# Mutating a nanobody against minor tail protein

The target is minor tail protein, or possibly one domain of it.

Target sequence: MMNEFVWKLEVEYPEGPNYAPPNWEPDDEYIDRFGTDQFWWPTVRRCYLSRSAAVNRANLLESYGARVRLFRSQPLTFEERNFQHTYPPLRSLPGGAE

Starting nanobody binder, numbered sequentially along the chain: QVQLVESGGGLVQAGGSLRLSCAVSGRTDDLQFIGWFRQAPGKEREFVAGIMVEPSNTYVADSAKGRFTISRDNAKNSVYLQMDSLKPEDTALYYCAAIDEDGDPGINRVSSYSYWGQGTQVTVSS

The two are predicted to dock like this:
């Protein structure tokens, strides 16, 4: 059975509601994309499905002056959970289509 | 699902102050940015101010800089827009809106926002 993990980042940001990295300046492409001339931190997801995605994000955040810690979950397990089915199957056959 | 409910609008004299509130409920850990837009009669909806969920960096449109302050109370899941030195030009319907965790962060574009409140009216008389 294949073990599955998720990865998580904990980020310490520099203080200040208007922080920007030293010598950081927006260009017109940045302002057009983000809708602001203020520094926008890359988003951090609740978890990442691959280590490389988490590490790439961590490196980007650290390049802007954050401090990042990387965590891995324990192996994932899944339980089947029921839910109320609102729609009948799109196709049904007499006798259960055996 | 995320639900946004604005309150605090009203009628105020020029030079006065109002505080708008946006109560955020549902899966709030799926949001990256919460902002305020406004729409005056005959005009397009425009960005006013917003706050990043983490870190709590604030962003204010040029027309509101120095007069409007945005803040967040995580314990109450609420975002506040403090509007000081109000002018008749600030008269508009004010909307709270949110960009989800997967959204493109063009914070001044209506299309970036997946969730919207119903709006609260602010009227500034001279």
């Amino acid at each position: 059975m294949m073990n599955e993990f998720v990865w998580k980042l904990e980020v310490e940001y520099p203080e200040g509601p208007n922080y920007a990295p030293p010598n950081w300046e927006p260009d017109d492409e940045y302002i057009d994309r983000f809708g602001t001339d203020q520094f926008w931190w890359p988003t951090v997801r609740r978890c990442y499905l691959s280590r490389s995605a988490a590490v790439n994000r961590a490196n980007l955040l650290e390049s802007y002056g954050a401090r990042v810690r990387l965590f891995r979950s324990q192996p994932l397990t899944f339980e089947e959970r029921n839910f109320q089915h609102t729609y009948p199957p799109l196709r049904s056959l007499p006798g259960g289509a055996e | 699902q995320v639900q946004l409910v604005e309150s605090g609008g009203g009628l105020v004299q020029a030079g006065g102050s109002l505080r708008l509130s946006c109560a955020v409920s549902g899966r709030t850990d799926d949001l990256q940015f919460i902002g305020w837009f406004r729409q005056a009669p005959g005009k397009e909806r425009e960005f006013v101010a917003g706050i990043m969920v983490e870190p709590s960096n604030t962003y204010v449109a040029d027309s509101a800089k120095g007069r409007f302050t945005i803040s967040r109370d995580n314990a109450k899941n609420s975002v506040y827009l403090q509007m000081d030195s109000l002018k008749p030009e600030d008269t508009a319907l004010y909307y709270c809106a949110a960009i989800d965790e997967d959204g493109d962060p063009g914070i001044n574009r209506v299309s970036s926002y997946s969730y919207w409140g119903q709006g609260t009216q602010v009227t500034v008389s001279s």

Every structure and binding outcome here came from computation rather than experiment.

## Trial 1: Arg27Lys and Gly106Tyr

Binder Arg27, in CDR1, sat near the like-charged target Arg46, while Gly106, in CDR3, grazed target Arg33, Phe34 and Gly35. Following these mutations, the complex was predicted to be far less stable, and the starting design remained the running best.

The mutant could not be placed reliably on the target. Lysine preserves arginine's charge, so the likelier culprit was tyrosine, a large ring where the loop had had no side chain.

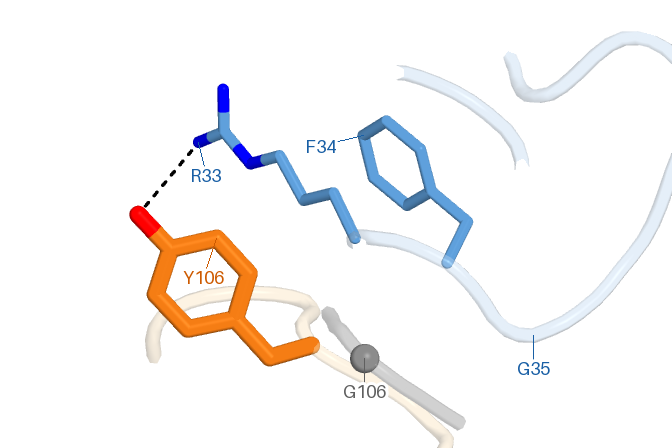
Gly106Tyr beside target Arg33, Phe34 and Gly35, with the old side chain gray, the new one orange and target residues blue. The close-ups each come from a single predicted structure, whose polar contacts are dashed; the text goes by what most predictions agree on, which may be fewer bonds.

## Trial 2: Gln32Met and Arg109Gln

Binder Gln32, in CDR1, brushed target Trp40 and Thr43, and Arg109, in CDR3, hydrogen-bonded to the backbone of target Asp32 and Arg33. In summary, the pair was a neutral change in predicted binding and was not kept.

Met32 settled against target Thr43, but Gln109 found no lasting partner and binder Pro105 left target Trp40. The gain and the losses may have cancelled.

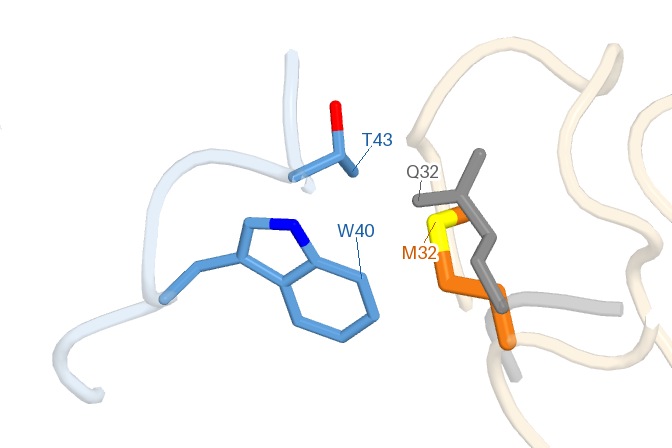
Gln32Met with target Trp40 and Thr43.

## Trial 3: Ser56Asn, Tyr59Lys and Ile107Leu

In the binder's CDR2, Ser56 skimmed target Pro17, while Tyr59 lay against target Thr36, Gln38 and Trp40 and hydrogen-bonded to the Phe39 backbone. Binder Ile107, in CDR3, paired backbones with target Phe34 and rested on Thr36 and Trp40. The binder bearing these mutations was predicted to stick far worse than the running best and was discarded.

No dependable binding arrangement emerged. Trading tyrosine's broad ring for a flexible, charged chain plausibly hurt most, though the mutations were not separated.

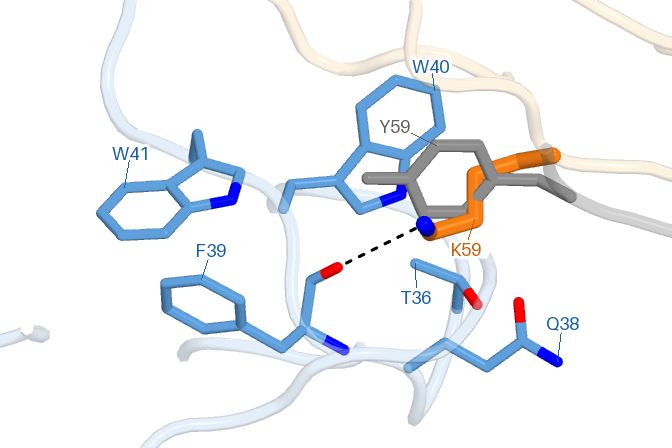
Tyr59Lys with target Thr36, Gln38, Phe39, Trp40 and Trp41.

## Trial 4: Gln32His and Asp102Glu

Binder Gln32 lightly touched target Trp40 and Thr43, and Asp102, in CDR3, formed a salt bridge with target Arg45. Following these mutations, the modelled complex was more stable, and this design became the running best.

His32 lay against target Thr43 and Glu102 preserved the salt bridge, although binder Pro105 lost target Trp40. Histidine's flat ring may have fitted this surface better than glutamine, but methionine had also reached Thr43, so that contact alone did not explain the gain.

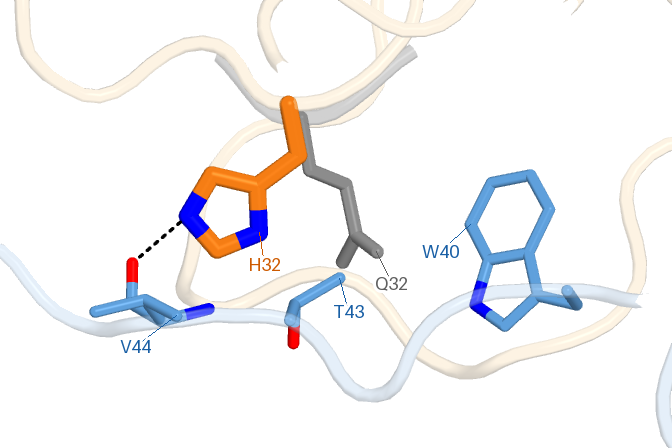
Gln32His with target Trp40, Thr43 and Val44.

## Trial 5: Gly106Leu and Asn108Arg

In the running best, binder Gly106 made a backbone-to-backbone hydrogen bond with target Arg33, and nearby Asn108 rested on target Gly35. In summary, the pair was a large predicted setback and was dropped.

The mutant's position on the target was uncertain. As in trial 1, a bulky residue had replaced Gly106, suggesting that the loop needed glycine's small size or flexibility. Arg108 may also have contributed.

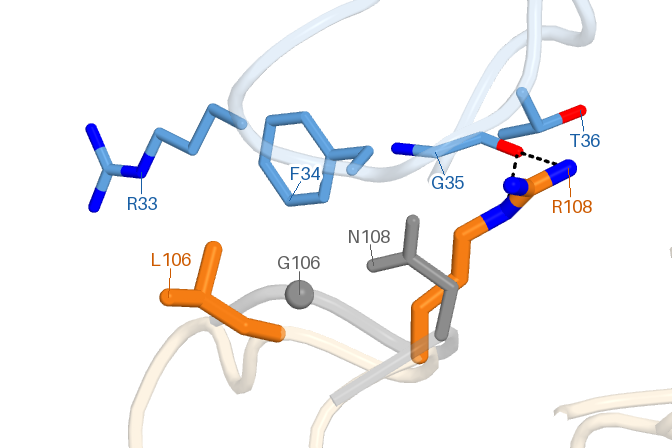
Gly106Leu and Asn108Arg with target Arg33, Phe34, Gly35 and Thr36.

## Trial 6: Asn57His and Ile107Leu

Binder Asn57, in CDR2, touched target Pro17 and hydrogen-bonded to the Tyr19 backbone. Binder Ile107 paired backbones with target Phe34 and contacted Thr36 and Trp40. The binder bearing both mutations was expected to stick worse than the running best and was set aside.

His57 lay against target Pro17 and Tyr19, but its hydrogen bond moved to the Gly16 backbone. Leu107 retained isoleucine's contacts and added target Gly35. The rearrangement at position 57 was therefore the likelier cost, perhaps because a ring could not reproduce the amide's geometry.

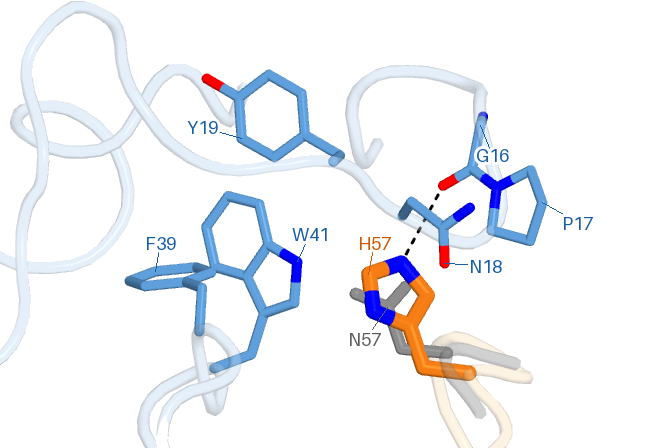
Asn57His with target Gly16, Pro17, Asn18, Tyr19, Phe39 and Trp41.

## Trial 7: Ser56Leu and Glu101Met

Binder Ser56 only grazed target Pro17. Binder Glu101, in CDR3, lay along target Arg45, formed a salt bridge with it and hydrogen-bonded to the Arg46 backbone. Following these mutations, the complex was computed to be less stable, so the running best stood.

Leu56 gained nothing, and Met101 merely brushed target Val44, although binder His32 reached target Trp40. Long, nonpolar side chains may have been poorly suited to these spots, which offered backbone groups and charges as partners.

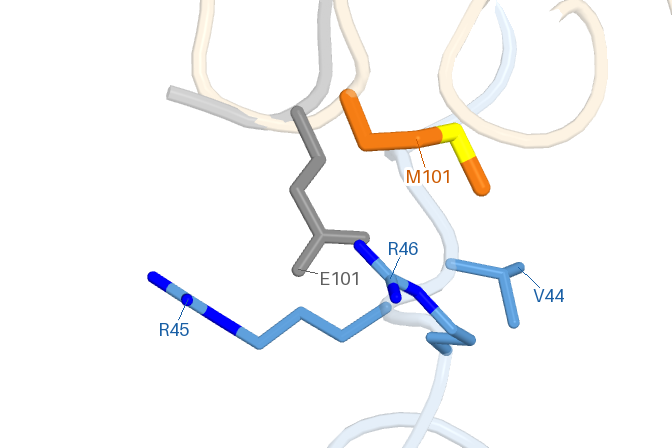
Glu101Met with target Val44, Arg45 and Arg46.

## Trial 8: Glu54Phe and Asn57Phe

Binder Glu54, in CDR2, leaned on target Tyr13, while Asn57 contacted target Pro17 and bonded to the Tyr19 backbone. In summary, the pair was a major setback for predicted binding and was not carried forward.

Phe54 still met target Tyr13, and Phe57 lay against target Tyr19 and Trp41. However, phenylalanine's side chain cannot replace asparagine's hydrogen bond, and binder Thr58 also lost its backbone pairing with target Pro17. The new ring contacts apparently could not make up for those bonds.

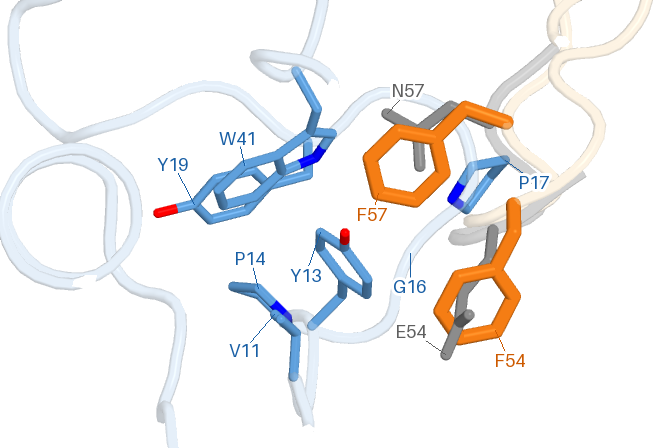
Asn57Phe and Glu54Phe with target Val11, Tyr13, Pro14, Gly16, Pro17, Tyr19 and Trp41.

## Trial 9: Asp30Ser and Pro55Ala

Binder Asp30, in CDR1, formed a salt bridge with target Arg46, and Pro55, in CDR2, sat against target Tyr13 and Trp41. The binder bearing these mutations was predicted to stick better than the running best and replaced it.

Ser30 rested on target Arg46, and Ala55 kept proline's partners. Binder Ser56 gained a hydrogen bond to the target Gly16 backbone, Asn57 gained one to target Trp41, and Glu101 reached target Arg46. Meanwhile binder Asn57 left target Pro17, Tyr59 left target Trp40, and Glu101 lost its salt bridge. Removing proline's rigid ring may have let CDR2 settle into better hydrogen bonding, though Ser30 could share the credit.

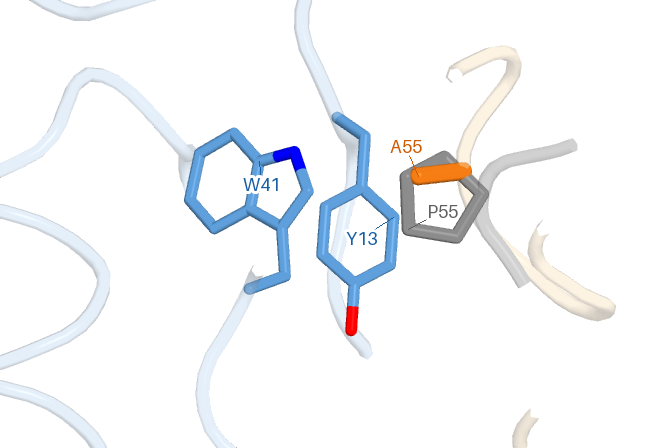
Pro55Ala with target Tyr13 and Trp41.

## Trial 10: Arg27Lys and Glu101Ala

Binder Arg27 remained near target Arg46, while Glu101 touched target Arg45 and Arg46 and bonded to the latter's backbone. Following these mutations, the modelled complex was about equally stable, and neither was kept.

Lys27 left like charges close together. Ala101 hydrogen-bonded through its backbone to target Thr43, and binder His32, Ile99 and Glu102 gained contact with target Trp41, Trp40 and Arg45, respectively. Position 101 thus seemed not to need a charge. The tolerance of Lys27 also pointed to Gly106Tyr as the problem in trial 1.

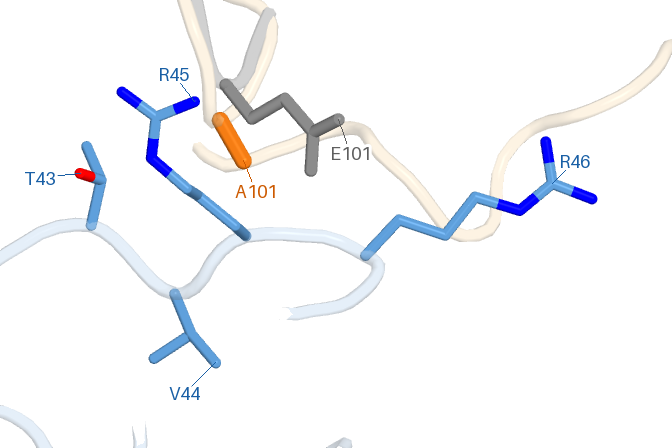
Glu101Ala with target Thr43, Val44, Arg45 and Arg46.

## Trial 11: Arg27Trp, Met52Ala and Ser56Ile

Binder Arg27 lay near target Arg46. In CDR2, Met52 pressed against target Trp40 and Trp41, and Ser56 bonded to the target Gly16 backbone. In summary, the set was a large predicted setback and was discarded.

Trp27 found no stable partner, Ala52 scarcely reached target Trp40, and Ile56 touched target Gly16 without the hydrogen bond. Binder Asn57 swapped its bond to target Trp41 for one to the Phe39 backbone. Losing methionine's nonpolar reach and serine's hydroxyl probably outweighed gains elsewhere, including a restored salt bridge from binder Glu101 to target Arg45.

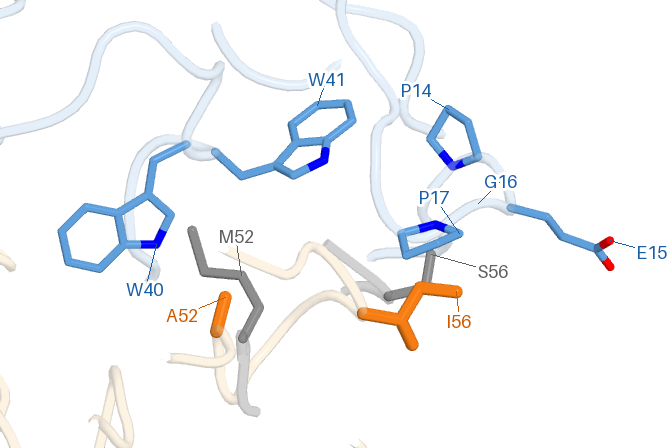
Ser56Ile and Met52Ala with target Pro14, Glu15, Gly16, Pro17, Trp40 and Trp41.

## Trial 12: Phe33Val and Asn57His

Binder Phe33, in CDR1, lay against target Trp40, and Asn57 hydrogen-bonded to target Trp41 and the Tyr19 backbone. The binder bearing this pair was expected to stick far worse than the running best and was dropped.

It could not be positioned with any certainty. Valine may have been too short to cover the tryptophan, and His57 had already appeared in a design predicted to bind less well, so either could have been responsible.

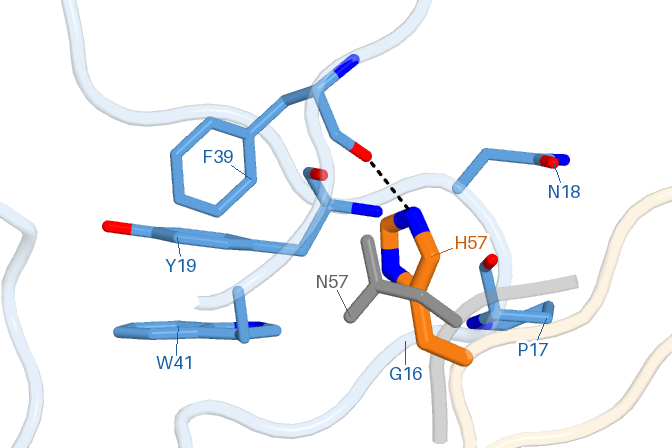
Asn57His with target Gly16, Pro17, Asn18, Tyr19, Phe39 and Trp41.

## Trial 13: His32Gln and Glu54Ile

Binder His32 by now contacted target Trp40 and Thr43 and bonded to the Trp41 backbone, while Glu54 leaned on target Tyr13. Following these mutations, the predicted complex was less stable, and the running best was unchanged.

Gln32 only skimmed target Trp40 and Thr43, while Ile54 kept Tyr13. Binder Ala55 left target Trp41 and Glu101 lost contacts around target Arg45 and Arg46, although binder Tyr59 and Pro105 regained target Trp40. This fitted a preference for histidine, which combines a ring with hydrogen bonding, but Ile54 may also have hurt.

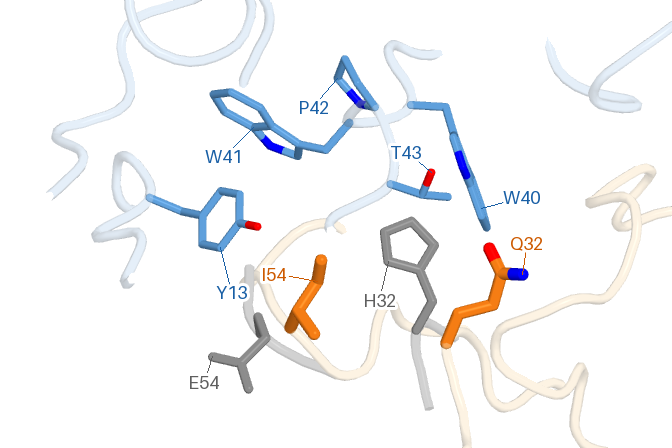
His32Gln and Glu54Ile with target Tyr13, Trp40, Trp41, Pro42 and Thr43.

## Trial 14: Ala55Pro, Asp100Arg and Glu102Asp

Binder Ala55 touched target Tyr13 and Trp41. In CDR3, Asp100 had no steady partner, and Glu102 formed a salt bridge with target Arg45. In summary, the set was a setback in predicted binding and was not kept.

Pro55 held the same partners, but the hydrogen bonds from binder Ser56 to target Gly16 and from binder Asn57 to target Trp41 vanished, supporting the idea that proline constrained CDR2. Arg100 made no lasting contact, and Asp102 lost the salt bridge, perhaps because a new positive charge lay nearby.

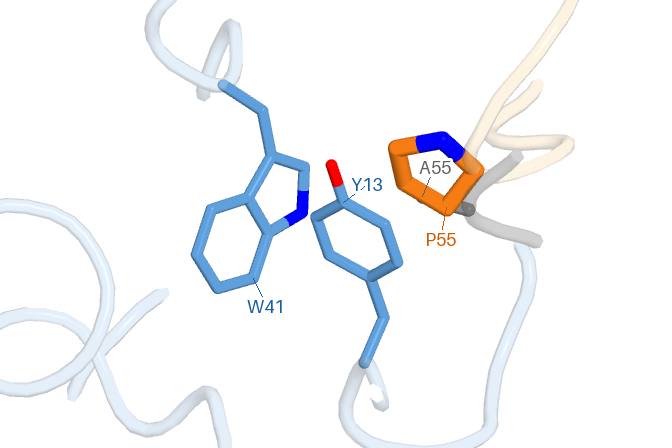
Ala55Pro with target Tyr13 and Trp41.

## Trial 15: Ser30Arg and Tyr59Leu

Binder Ser30 rested on target Arg46, while Tyr59 contacted target Thr36 and Gln38 and bonded to the Phe39 backbone. The binder bearing these mutations was computed to stick far worse than the running best and was set aside.

Arg30 brought a positive charge up against target Arg46. Leu59 touched target Thr36, Gln38 and Trp40 but lacked tyrosine's hydrogen bond, and binder Ala55 left target Trp41. Charge repulsion and the missing hydroxyl were both plausible costs.

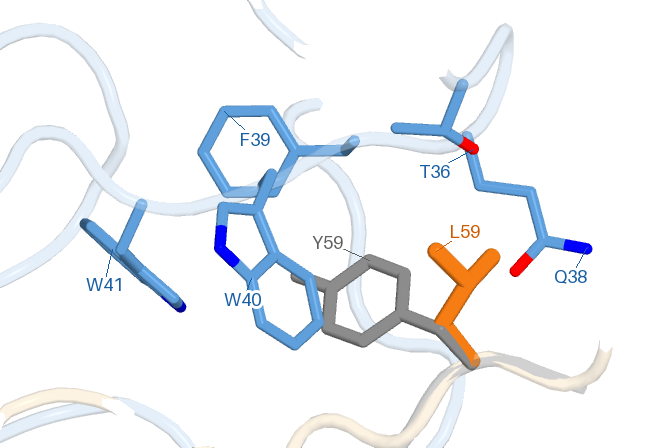
Tyr59Leu with target Thr36, Gln38, Phe39, Trp40 and Trp41.

## Trial 16: Glu101Asn, Glu102Asp and Asp104Glu

In the binder's CDR3, Glu101 touched target Arg45 and Arg46 and bonded to the Arg46 backbone, Glu102 formed a salt bridge with target Arg45, and Asp104 had no regular partner. Following these mutations, the modelled complex was more stable, making this the running best.

Asn101 bonded through its backbone to target Thr43 and rested on Val44. Asp102 kept the salt bridge this time, and Glu104 stayed clear of the target. Binder His32 gained contact with target Trp41, and binder Ile107 took over target Gly35 from Asn108. Asparagine may have offered the backbone bond seen with alanine plus a closer fit, though its contribution was not isolated.

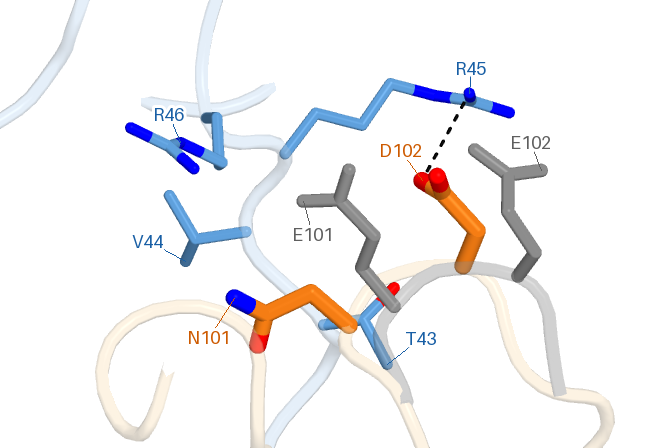
Glu101Asn and Glu102Asp with target Thr43, Val44, Arg45 and Arg46.

## Trial 17: Glu54Ile, Gly103Ala and Ser114Ala

Binder Glu54 leaned on target Tyr13. In CDR3, Gly103 grazed target Thr43, and Ser114 had no steady contact. In summary, the set was a predicted setback and was discarded.

Ile54 reached target Trp41 as well as Tyr13, but binder Ala55 lost Trp41 and binder Tyr59 lost target Thr36. Neither new alanine engaged the target. As in trial 13, isoleucine may have displaced its neighbor, while losing Gly103 could have restricted CDR3.

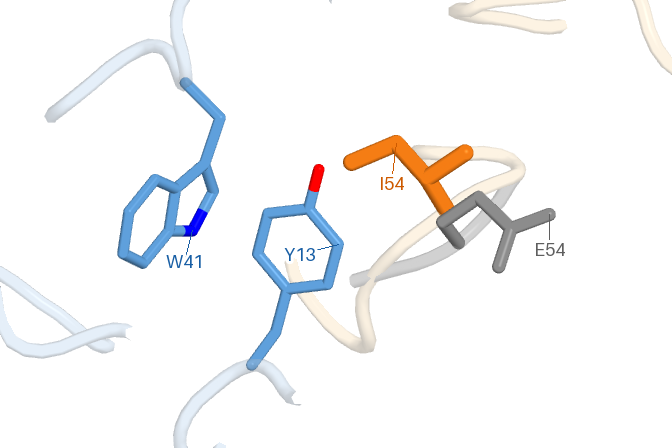
Glu54Ile with target Tyr13 and Trp41.

## The final design

The design from trial 16 was the overall best, with a confidently modelled interface and far better predicted binding than the start. It carried Asp30Ser, Gln32His, Pro55Ala, Glu101Asn and Asp104Glu, and position 102 had returned to aspartate.

Final sequence: QVQLVESGGGLVQAGGSLRLSCAVSGRTDSLHFIGWFRQAPGKEREFVAGIMVEASNTYVADSAKGRFTISRDNAKNSVYLQMDSLKPEDTALYYCAAIDNDGEPGINRVSSYSYWGQGTQVTVSS

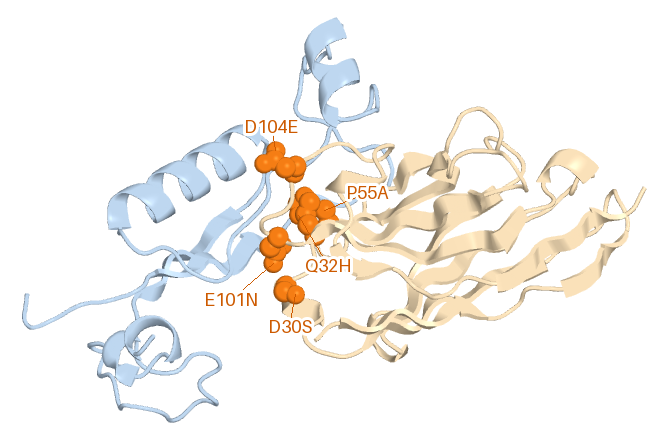
The final complex, with the target pale blue, the binder pale orange and side chains that differ from the start as orange spheres.

## What this target wants from a binder

Because mutations always came in groups, preferences at single positions were inferences. The predictions favored covering target Trp40 and Trp41 with rings and sizeable nonpolar side chains: binder His32, Phe33, Met52, Ile99 and Ile107. Designs that shrank Phe33 or Met52 fared much worse.

In CDR2, they favored hydrogen bonding over added hydrophobic bulk. Binder Ser56, Asn57 and Thr58 engaged the target backbone from Gly16 to Tyr19, and binder Tyr59 bonded to target Phe39. Alanine seemed preferable to proline at binder position 55, and nonpolar replacements for Glu54 appeared only in poorer designs.

Near target Arg45 and Arg46, the predictions favored acids at binder positions 102 and 29, respectively, with compact, uncharged residues suiting positions 30 and 101. Binder Pro105, Ile107 and Arg109 held the target stretch from Asp32 to Thr36. The changes to avoid, by these predictions, were bulk at binder Gly106, rings at Asn57, loss of Tyr59 and added positive charge near the target's arginines.